Q: What chemical problem does this site pose?

A: The target, a bacterial Tyr recombinase domain-containing protein, mixes nonpolar side chains with charged ones on its helices and loops. A binder must cover the greasy surface while leaving polar groups with partners or water. All structures and binding effects here are computed rather than measured, and may be mistaken.

Q: These are the sequences.

Target: MRSEWIPKGDFEMILAALTPENRLACEVSLATGLRINDVLALTPDKVRKQRFTVYEQKTGKARRVRLPADLVERCLACSGQHYVFQHRLNGRYHRTRQAVWKDLKKTAERFNVRKNITPHSARKEYAVEEFERCGGDLKRVQRLLCHSSEAVTALYAMANVLNKKARF

Starting 85-residue binder: GLLAAILKIIVDERAAELKHFKRVLKMQGDKSKKQKRRVKRVERLNKQARKELKKPDTDKVNRKIIRLLSKIRAILFPIMMHILF

Folding the sequences together gives this model.
Amino acid sequence: MRSEWIPKGDFEMILAALTPENRLACEVSLATGLRINDVLALTPDKVRKQRFTVYEQKTGKARRVRLPADLVERCLACSGQHYVFQHRLNGRYHRTRQAVWKDLKKTAERFNVRKNITPHSARKEYAVEEFERCGGDLKRVQRLLCHSSEAVTALYAMANVLNKKARF
Amino acid sequence: GLLAAILKIIVDERAAELKHFKRVLKMQGDKSKKQKRRVKRVERLNKQARKELKKPDTDKVNRKIIRLLSKIRAILFPIMMHILF
Repeated sequence: MRSEWIPKGDFEMILAALTPENRLACEVSLATGLRINDVLALTPDKVRKQRFTVYEQKTGKARRVRLPADLVERCLACSGQHYVFQHRLNGRYHRTRQAVWKDLKKTAERFNVRKNITPHSARKEYAVEEFERCGGDLKRVQRLLCHSSEAVTALYAMANVLNKKARF
Repeated sequence: GLLAAILKIIVDERAAELKHFKRVLKMQGDKSKKQKRRVKRVERLNKQARKELKKPDTDKVNRKIIRLLSKIRAILFPIMMHILF
């Protein structure tokens, strides 16, 4: 079951486009209030306890953290020997803050999060056609098409809502 | 119509995202004036979008809501980056 602390909507889509480890790190951060540097320093022993104390690197203050059970499970599944978020080249170190930052920045640029929406109504039919071709896989269609236009953004939100209703 | 109903869902999602980010900023003890200004701006833009949703469902109204949602997204992203880093 997904943590109640993780945002939904467009930011869920941005997080879904990150590498799995970077996505999980961001989700843990957003669920707990820990900054990425402190998340990346988590050990499997601490995460296994579900409730633990973190001394925040930025402030030096102690924070008592409760990690939802679904995030505990996902963290332990990806964990290395020393760190939950193991460095790719050397398991004695954790994944870098810069790797997470770069992945987020690249993903945000692809989704045009900072740019003004330009009018584009002529693509409504195209987005519906792509939705049908992908067998109703809204996440795939959204990843293939940018969220930059007013019409495309609204159409993807519509398709996502309809797709969720059809499953239940 | 259907587009207006979907836009309402998105407006509600944006409000929920801001509410969550406000909770996280509070958990972090964040005192940044810059983030406070960003939060207030998103709140104002969301209010404007909700006012537009009460108007008759026309193309002009829907385009304005979409533009407001784009501005909200552009502000929410820097707030999230501040929370993370």

Each step mutates the parent, the best binder so far. What does Glu17→Gln/Met80→Phe do?

A: Predicted binding is improved, and both mutations are kept. In helix 3, Met80 touches only the target's Phe11, whereas Phe80 also reaches Leu15, Leu30 and Leu104, plausibly filling a nonpolar hollow. In helix 1, Gln17 stays against target Phe11 and trades Pro7 and Lys8 for a hydrogen bond to Glu12. The pose shifts, and neither mutation can claim sole credit.

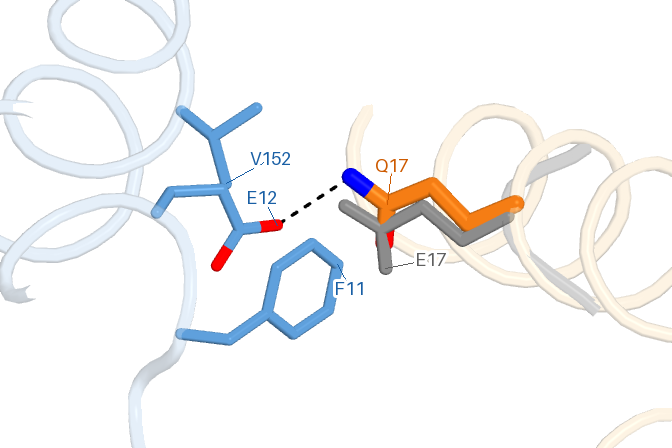
Glu17→Gln near target Phe11, Glu12 and Val152, with the old side chain gray (overlaid on the new pose), the new one orange and target residues blue. In every panel, a dashed line is a polar contact in that particular model; the description keeps to bonds found in a majority of the models.

Q: And Arg14→Gln/Lys60→Glu/Asn62→Phe?

A: This is a better predicted binder and becomes the parent. Position 14 gives up a salt bridge to target Glu12 and a hydrogen bond to Tyr156, and none of the new side chains makes a steady contact. The binder repositions, but these contacts don't explain the gain.

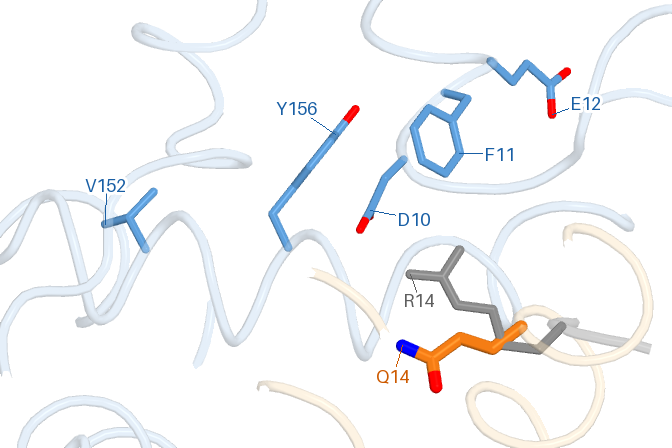
Arg14→Gln beside target Asp10, Phe11, Glu12 and Tyr156.

Q: What about Glu13→Val/Arg67→Asn/Phe85→Trp?

A: Predicted binding is reduced, so the parent stays. The binder's terminal Phe85 nestles among target Ile36, Arg97, Val100, Trp101 and Leu104. Tryptophan loses Leu104, perhaps because its larger ring seats less well. Val13 touches target Pro7 but lacks the glutamate's hydrogen bond to the Gly9 backbone. Position 67 has no steady partner either way.

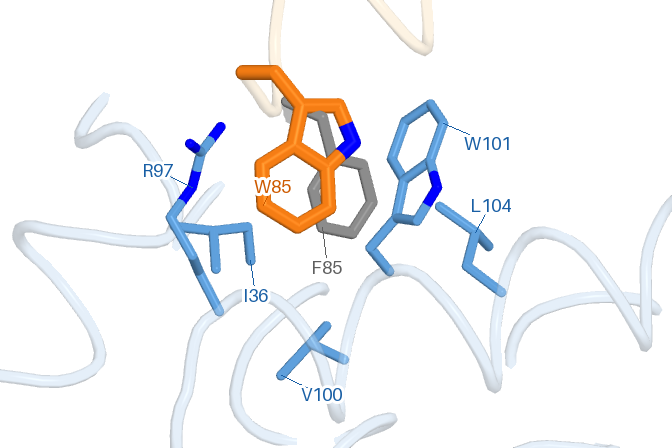
Phe85→Trp among target Ile36, Arg97, Val100, Trp101 and Leu104.

Q: How does Arg67→Gln/Phe85→Tyr fare?

A: It is predicted to be severely damaging. Tyr85 holds none of the phenylalanine's contacts, while position 67 still has no lasting contact. The likely cause is the added hydroxyl, which is costly to bury among nonpolar groups.

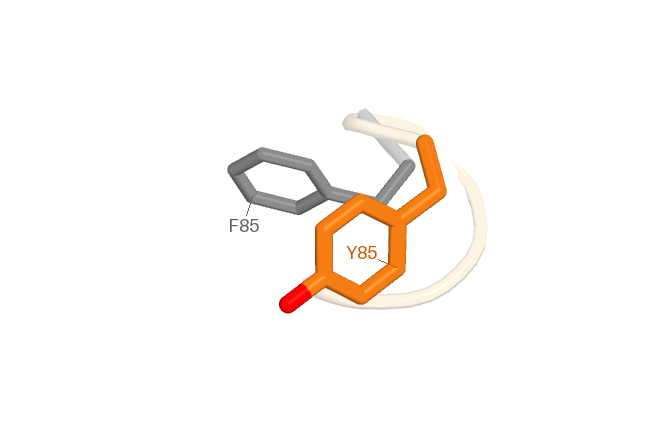
Phe85→Tyr, with the old binder overlaid on the new pose and no target residue close enough to draw.

Q: What comes of Phe21→Leu/Met81→Phe/Ile83→Val?

A: The result is a poorer predicted binder. Leu21 in helix 1 keeps target Phe11 but loses Pro7. Phe81 extends the methionine's contact with target Trp101 to Leu104 and Lys105, and position 83 only grazes the surface before and after. Extra contact at 81 does not guarantee a gain, and the smaller side chain at 21 may offset it.

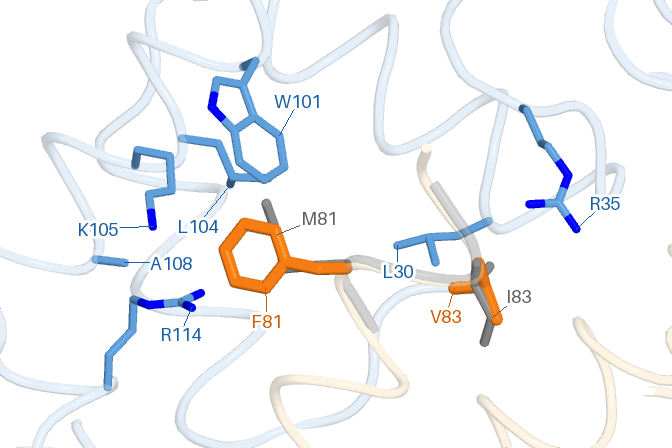
Met81→Phe/Ile83→Val near target Leu30, Arg35, Trp101, Leu104 and Lys105.

Q: And Phe62→Met/Ile66→Val/Leu84→Ala?

A: Predicted binding is greatly reduced. Near the end of helix 3, Leu84 rests against target Cys26 and Leu30. Alanine preserves the backbone hydrogen bond to target Ile36 but loses that packing, probably leaving a gap. Positions 62 and 66 have little contact in either design.

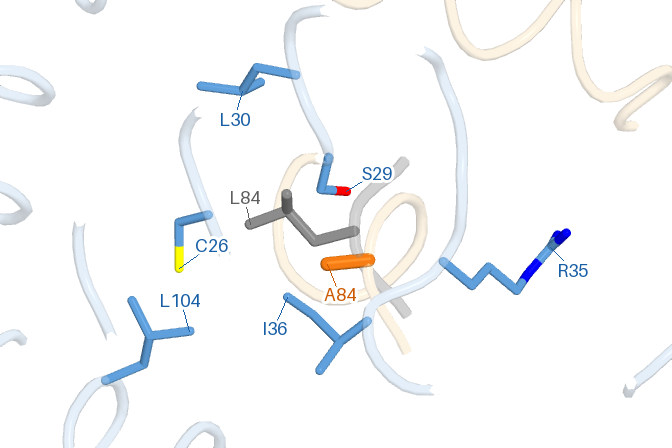
Leu84→Ala beside target Cys26, Leu30 and Ile36.

Q: What does Ile10→Glu/Gln17→Glu/Gln28→Tyr do?

A: It is computed to be strongly unfavorable. Both new glutamates in helix 1 gain hydrogen bonds, but both lie near the target's Asp10, where repulsion may outweigh them. Tyr28 keeps the glutamine's bond to the target's Gly33 backbone while losing those to Arg35 and Arg63.

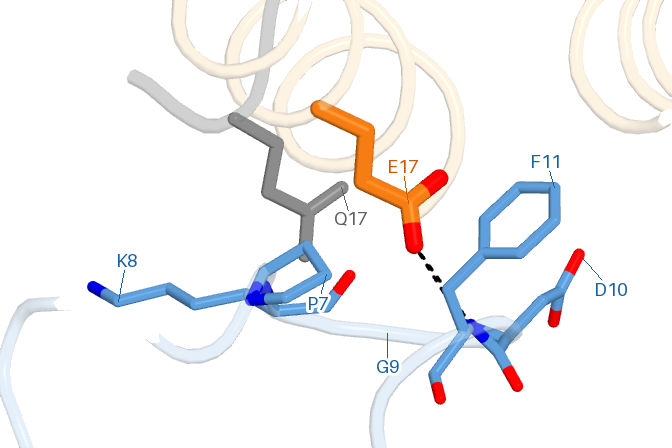
Gln17→Glu beside target Lys8, Gly9, Asp10 and Phe11.

Q: How about Phe21→Arg/Arg73→Thr/Leu76→Ala?

A: This is a much poorer predicted binder. Arg21 only brushes target Phe11, where the phenylalanine packs against both it and Pro7. In helix 3, Thr73 forfeits the arginine's salt bridge to target Asp10 and hydrogen bond to the Phe111 backbone. Thr73 and Ala76 both touch target Phe11, but such small side chains presumably cover it poorly.

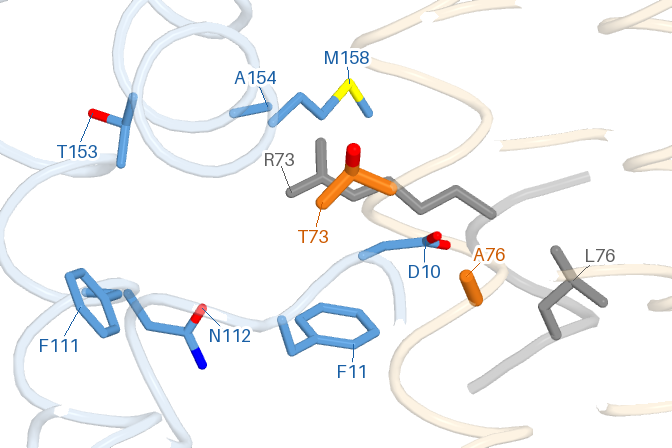
Arg73→Thr/Leu76→Ala near target Asp10, Phe11 and Phe111.

Q: And Ile66→Val/Phe80→Tyr?

A: Predicted binding is sharply reduced. Tyr80 touches the same target residues as the phenylalanine, Phe11, Leu30 and Leu104, and Val66 merely skims Glu150. The pose moves, and the contacts alone don't account for the loss, though a hydroxyl in these oily surroundings is a reasonable suspect.

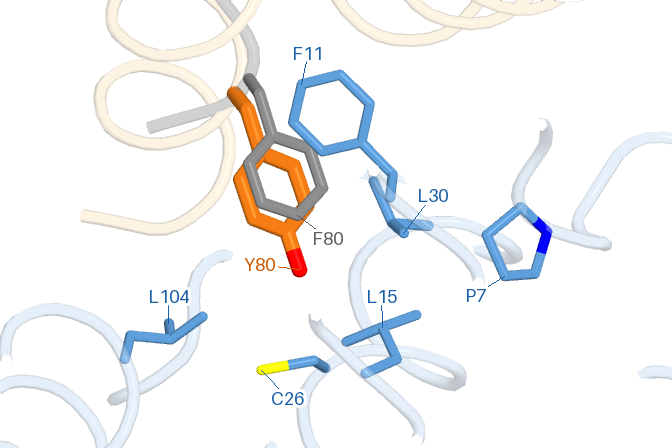
Phe80→Tyr among target Phe11, Leu15, Leu30 and Leu104.

Q: What happens with Ile83→Trp/Phe85→Leu?

A: The pair is predicted to be highly damaging. No reliable bound arrangement emerges, so the new contacts are unknown. Leucine may underfill the space by target Val100 and Trp101, or tryptophan may crowd the Ser29, Leu30 and Arg35 surface that Ile83 only skirts.

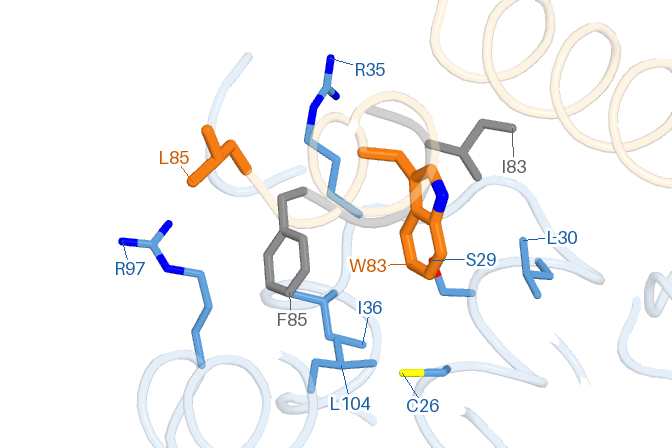
Phe85→Leu/Ile83→Trp with target Ser29, Leu30, Arg35, Ile36 and Leu104.

Q: And Gln14→Arg/Lys33→Pro/Gln48→Glu?

A: These are predicted to be advantageous, and all three carry forward. Where Gln14 has no steady partner, arginine forms salt bridges with target Asp10 and Glu150 and a hydrogen bond to Thr153. Pro33 and Glu48, in helix 2, make no steady contact. The pose shifts, bringing binder Leu3 onto target Leu144 and Leu145. Arginine's removal accompanied a gain in step 2, when it had different partners, so its value probably depends on the pose.

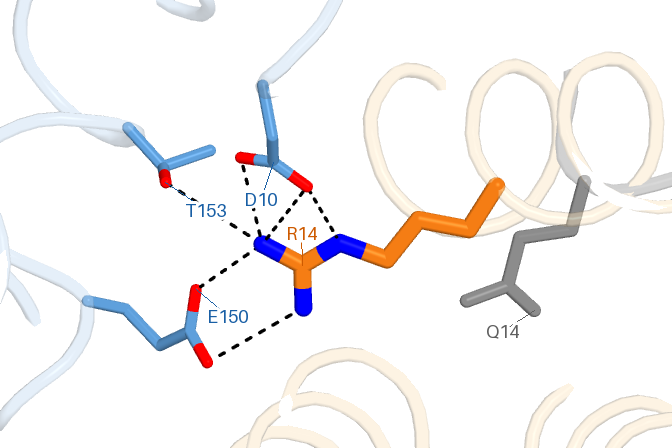
Gln14→Arg with target Asp10, Glu150 and Thr153.

Q: What about Ser70→Asp/Phe80→Met/Phe85→Tyr?

A: They make a far poorer predicted binder. Met80 retains only target Phe11, losing Leu30 and Leu104. This time Tyr85 stays in contact, hydrogen bonding to the backbone of target Arg97 and Trp101, but it loses Val100 and Leu104. Asp70 bonds to target Ser148 and Ser149, where the serine bonds to Ser149 and Glu150. The new polar contacts apparently cannot replace the lost packing.

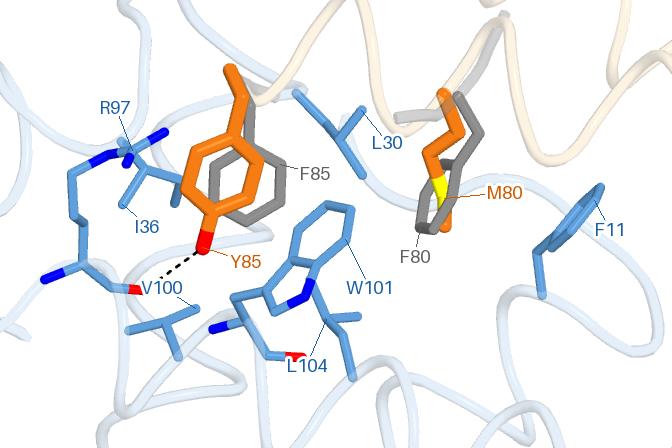
Phe85→Tyr/Phe80→Met near target Phe11, Leu30, Val100, Trp101 and Leu104.

Q: How does Phe62→Asn/Phe80→Met/Leu84→Met fare?

A: It is computed to be very unfavorable. In this parent, Phe62 lies against target Arg140 and Leu144, and asparagine abandons both. Met80 loses target Leu104, while Met84 keeps its backbone bond to Ile36 but packs against Ser29 in place of Ile36. Flexible methionines may fit less snugly than the ring and branched chain they replace.

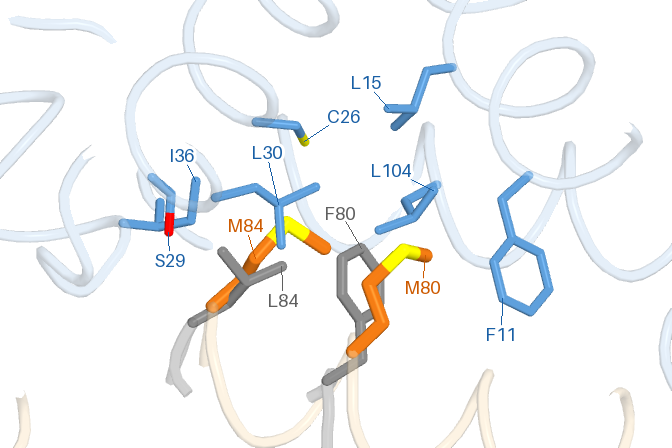
Leu84→Met/Phe80→Met among target Phe11, Cys26, Leu30, Ile36 and Leu104.

Q: And Ile10→Asn/Met27→Gln?

A: Predicted binding is greatly reduced. Binder Ile10 loses its packing on target Thr153 and Ala157. Gln27 keeps the backbone hydrogen bond to target Arg63 but not the methionine's contacts with Thr32 and Gly33. Both mutations put amides where helix 1 appears to benefit from nonpolar surface.

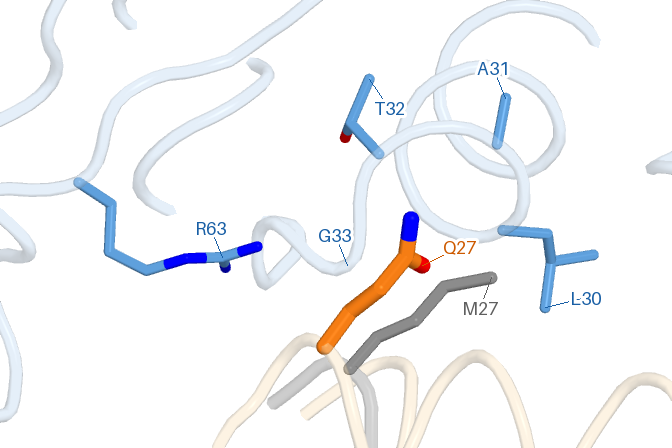
Met27→Gln beside target Thr32, Gly33 and Arg63.

Q: What does Gln17→Glu/Phe80→Met do?

A: It gives a poorer predicted binder, so the parent stands. Glu17 adds hydrogen bonds to the target backbone at Asp10 and Phe11, but brings its charge close to Asp10. Met80 again touches target Phe11 without Leu30 or Leu104. This reversal of step 1 supports that pair without separating its members.

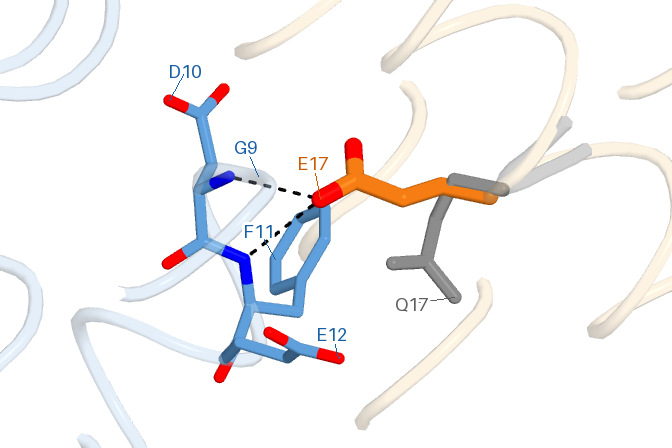
Gln17→Glu beside target Gly9, Asp10 and Phe11.

Q: Which design is best overall?

A: The one from step 11, a far better predicted binder than the start, with a confidently modelled interface. It carries Glu17→Gln/Lys33→Pro/Gln48→Glu/Lys60→Glu/Asn62→Phe/Met80→Phe, with Arg14 restored.

Final binder: GLLAAILKIIVDERAAQLKHFKRVLKMQGDKSPKQKRRVKRVERLNKEARKELKKPDTDEVFRKIIRLLSKIRAILFPIFMHILF

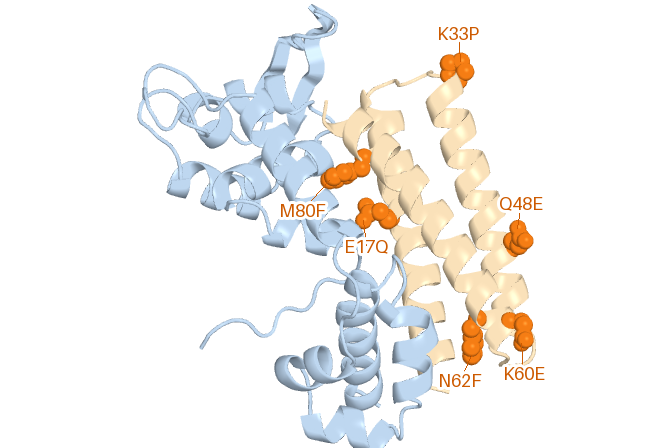
The whole final complex, with the target pale blue, the binder pale orange and side chains that differ from the start as orange spheres.

Q: What does this target want from a binder?

A: The predictions favor a nonpolar cluster at the binder's C-terminus: Phe80 against target Phe11, Leu30 and Leu104, Leu84 against Cys26, Leu30 and Ile36, and Phe85 by Val100 and Trp101. Binder Phe21 and Leu76 help cover target Phe11, and Met27 packs by Thr32. A second patch, around target Leu144, Leu145 and Ala157, takes the binder's hydrophobic Leu3, Ile6, Ile10, Phe62 and Ile66.

For the target's acidic Asp10 and Glu150, they favor arginines at binder positions 14 and 73, with neutral glutamine at 17. They disfavor acids at 10 and 17, tyrosine at 80 or 85, other replacements tried at 80, 84 and 85, and polar substitutes at 21 and 27. Because every step combines mutations, each single-position preference remains an inference.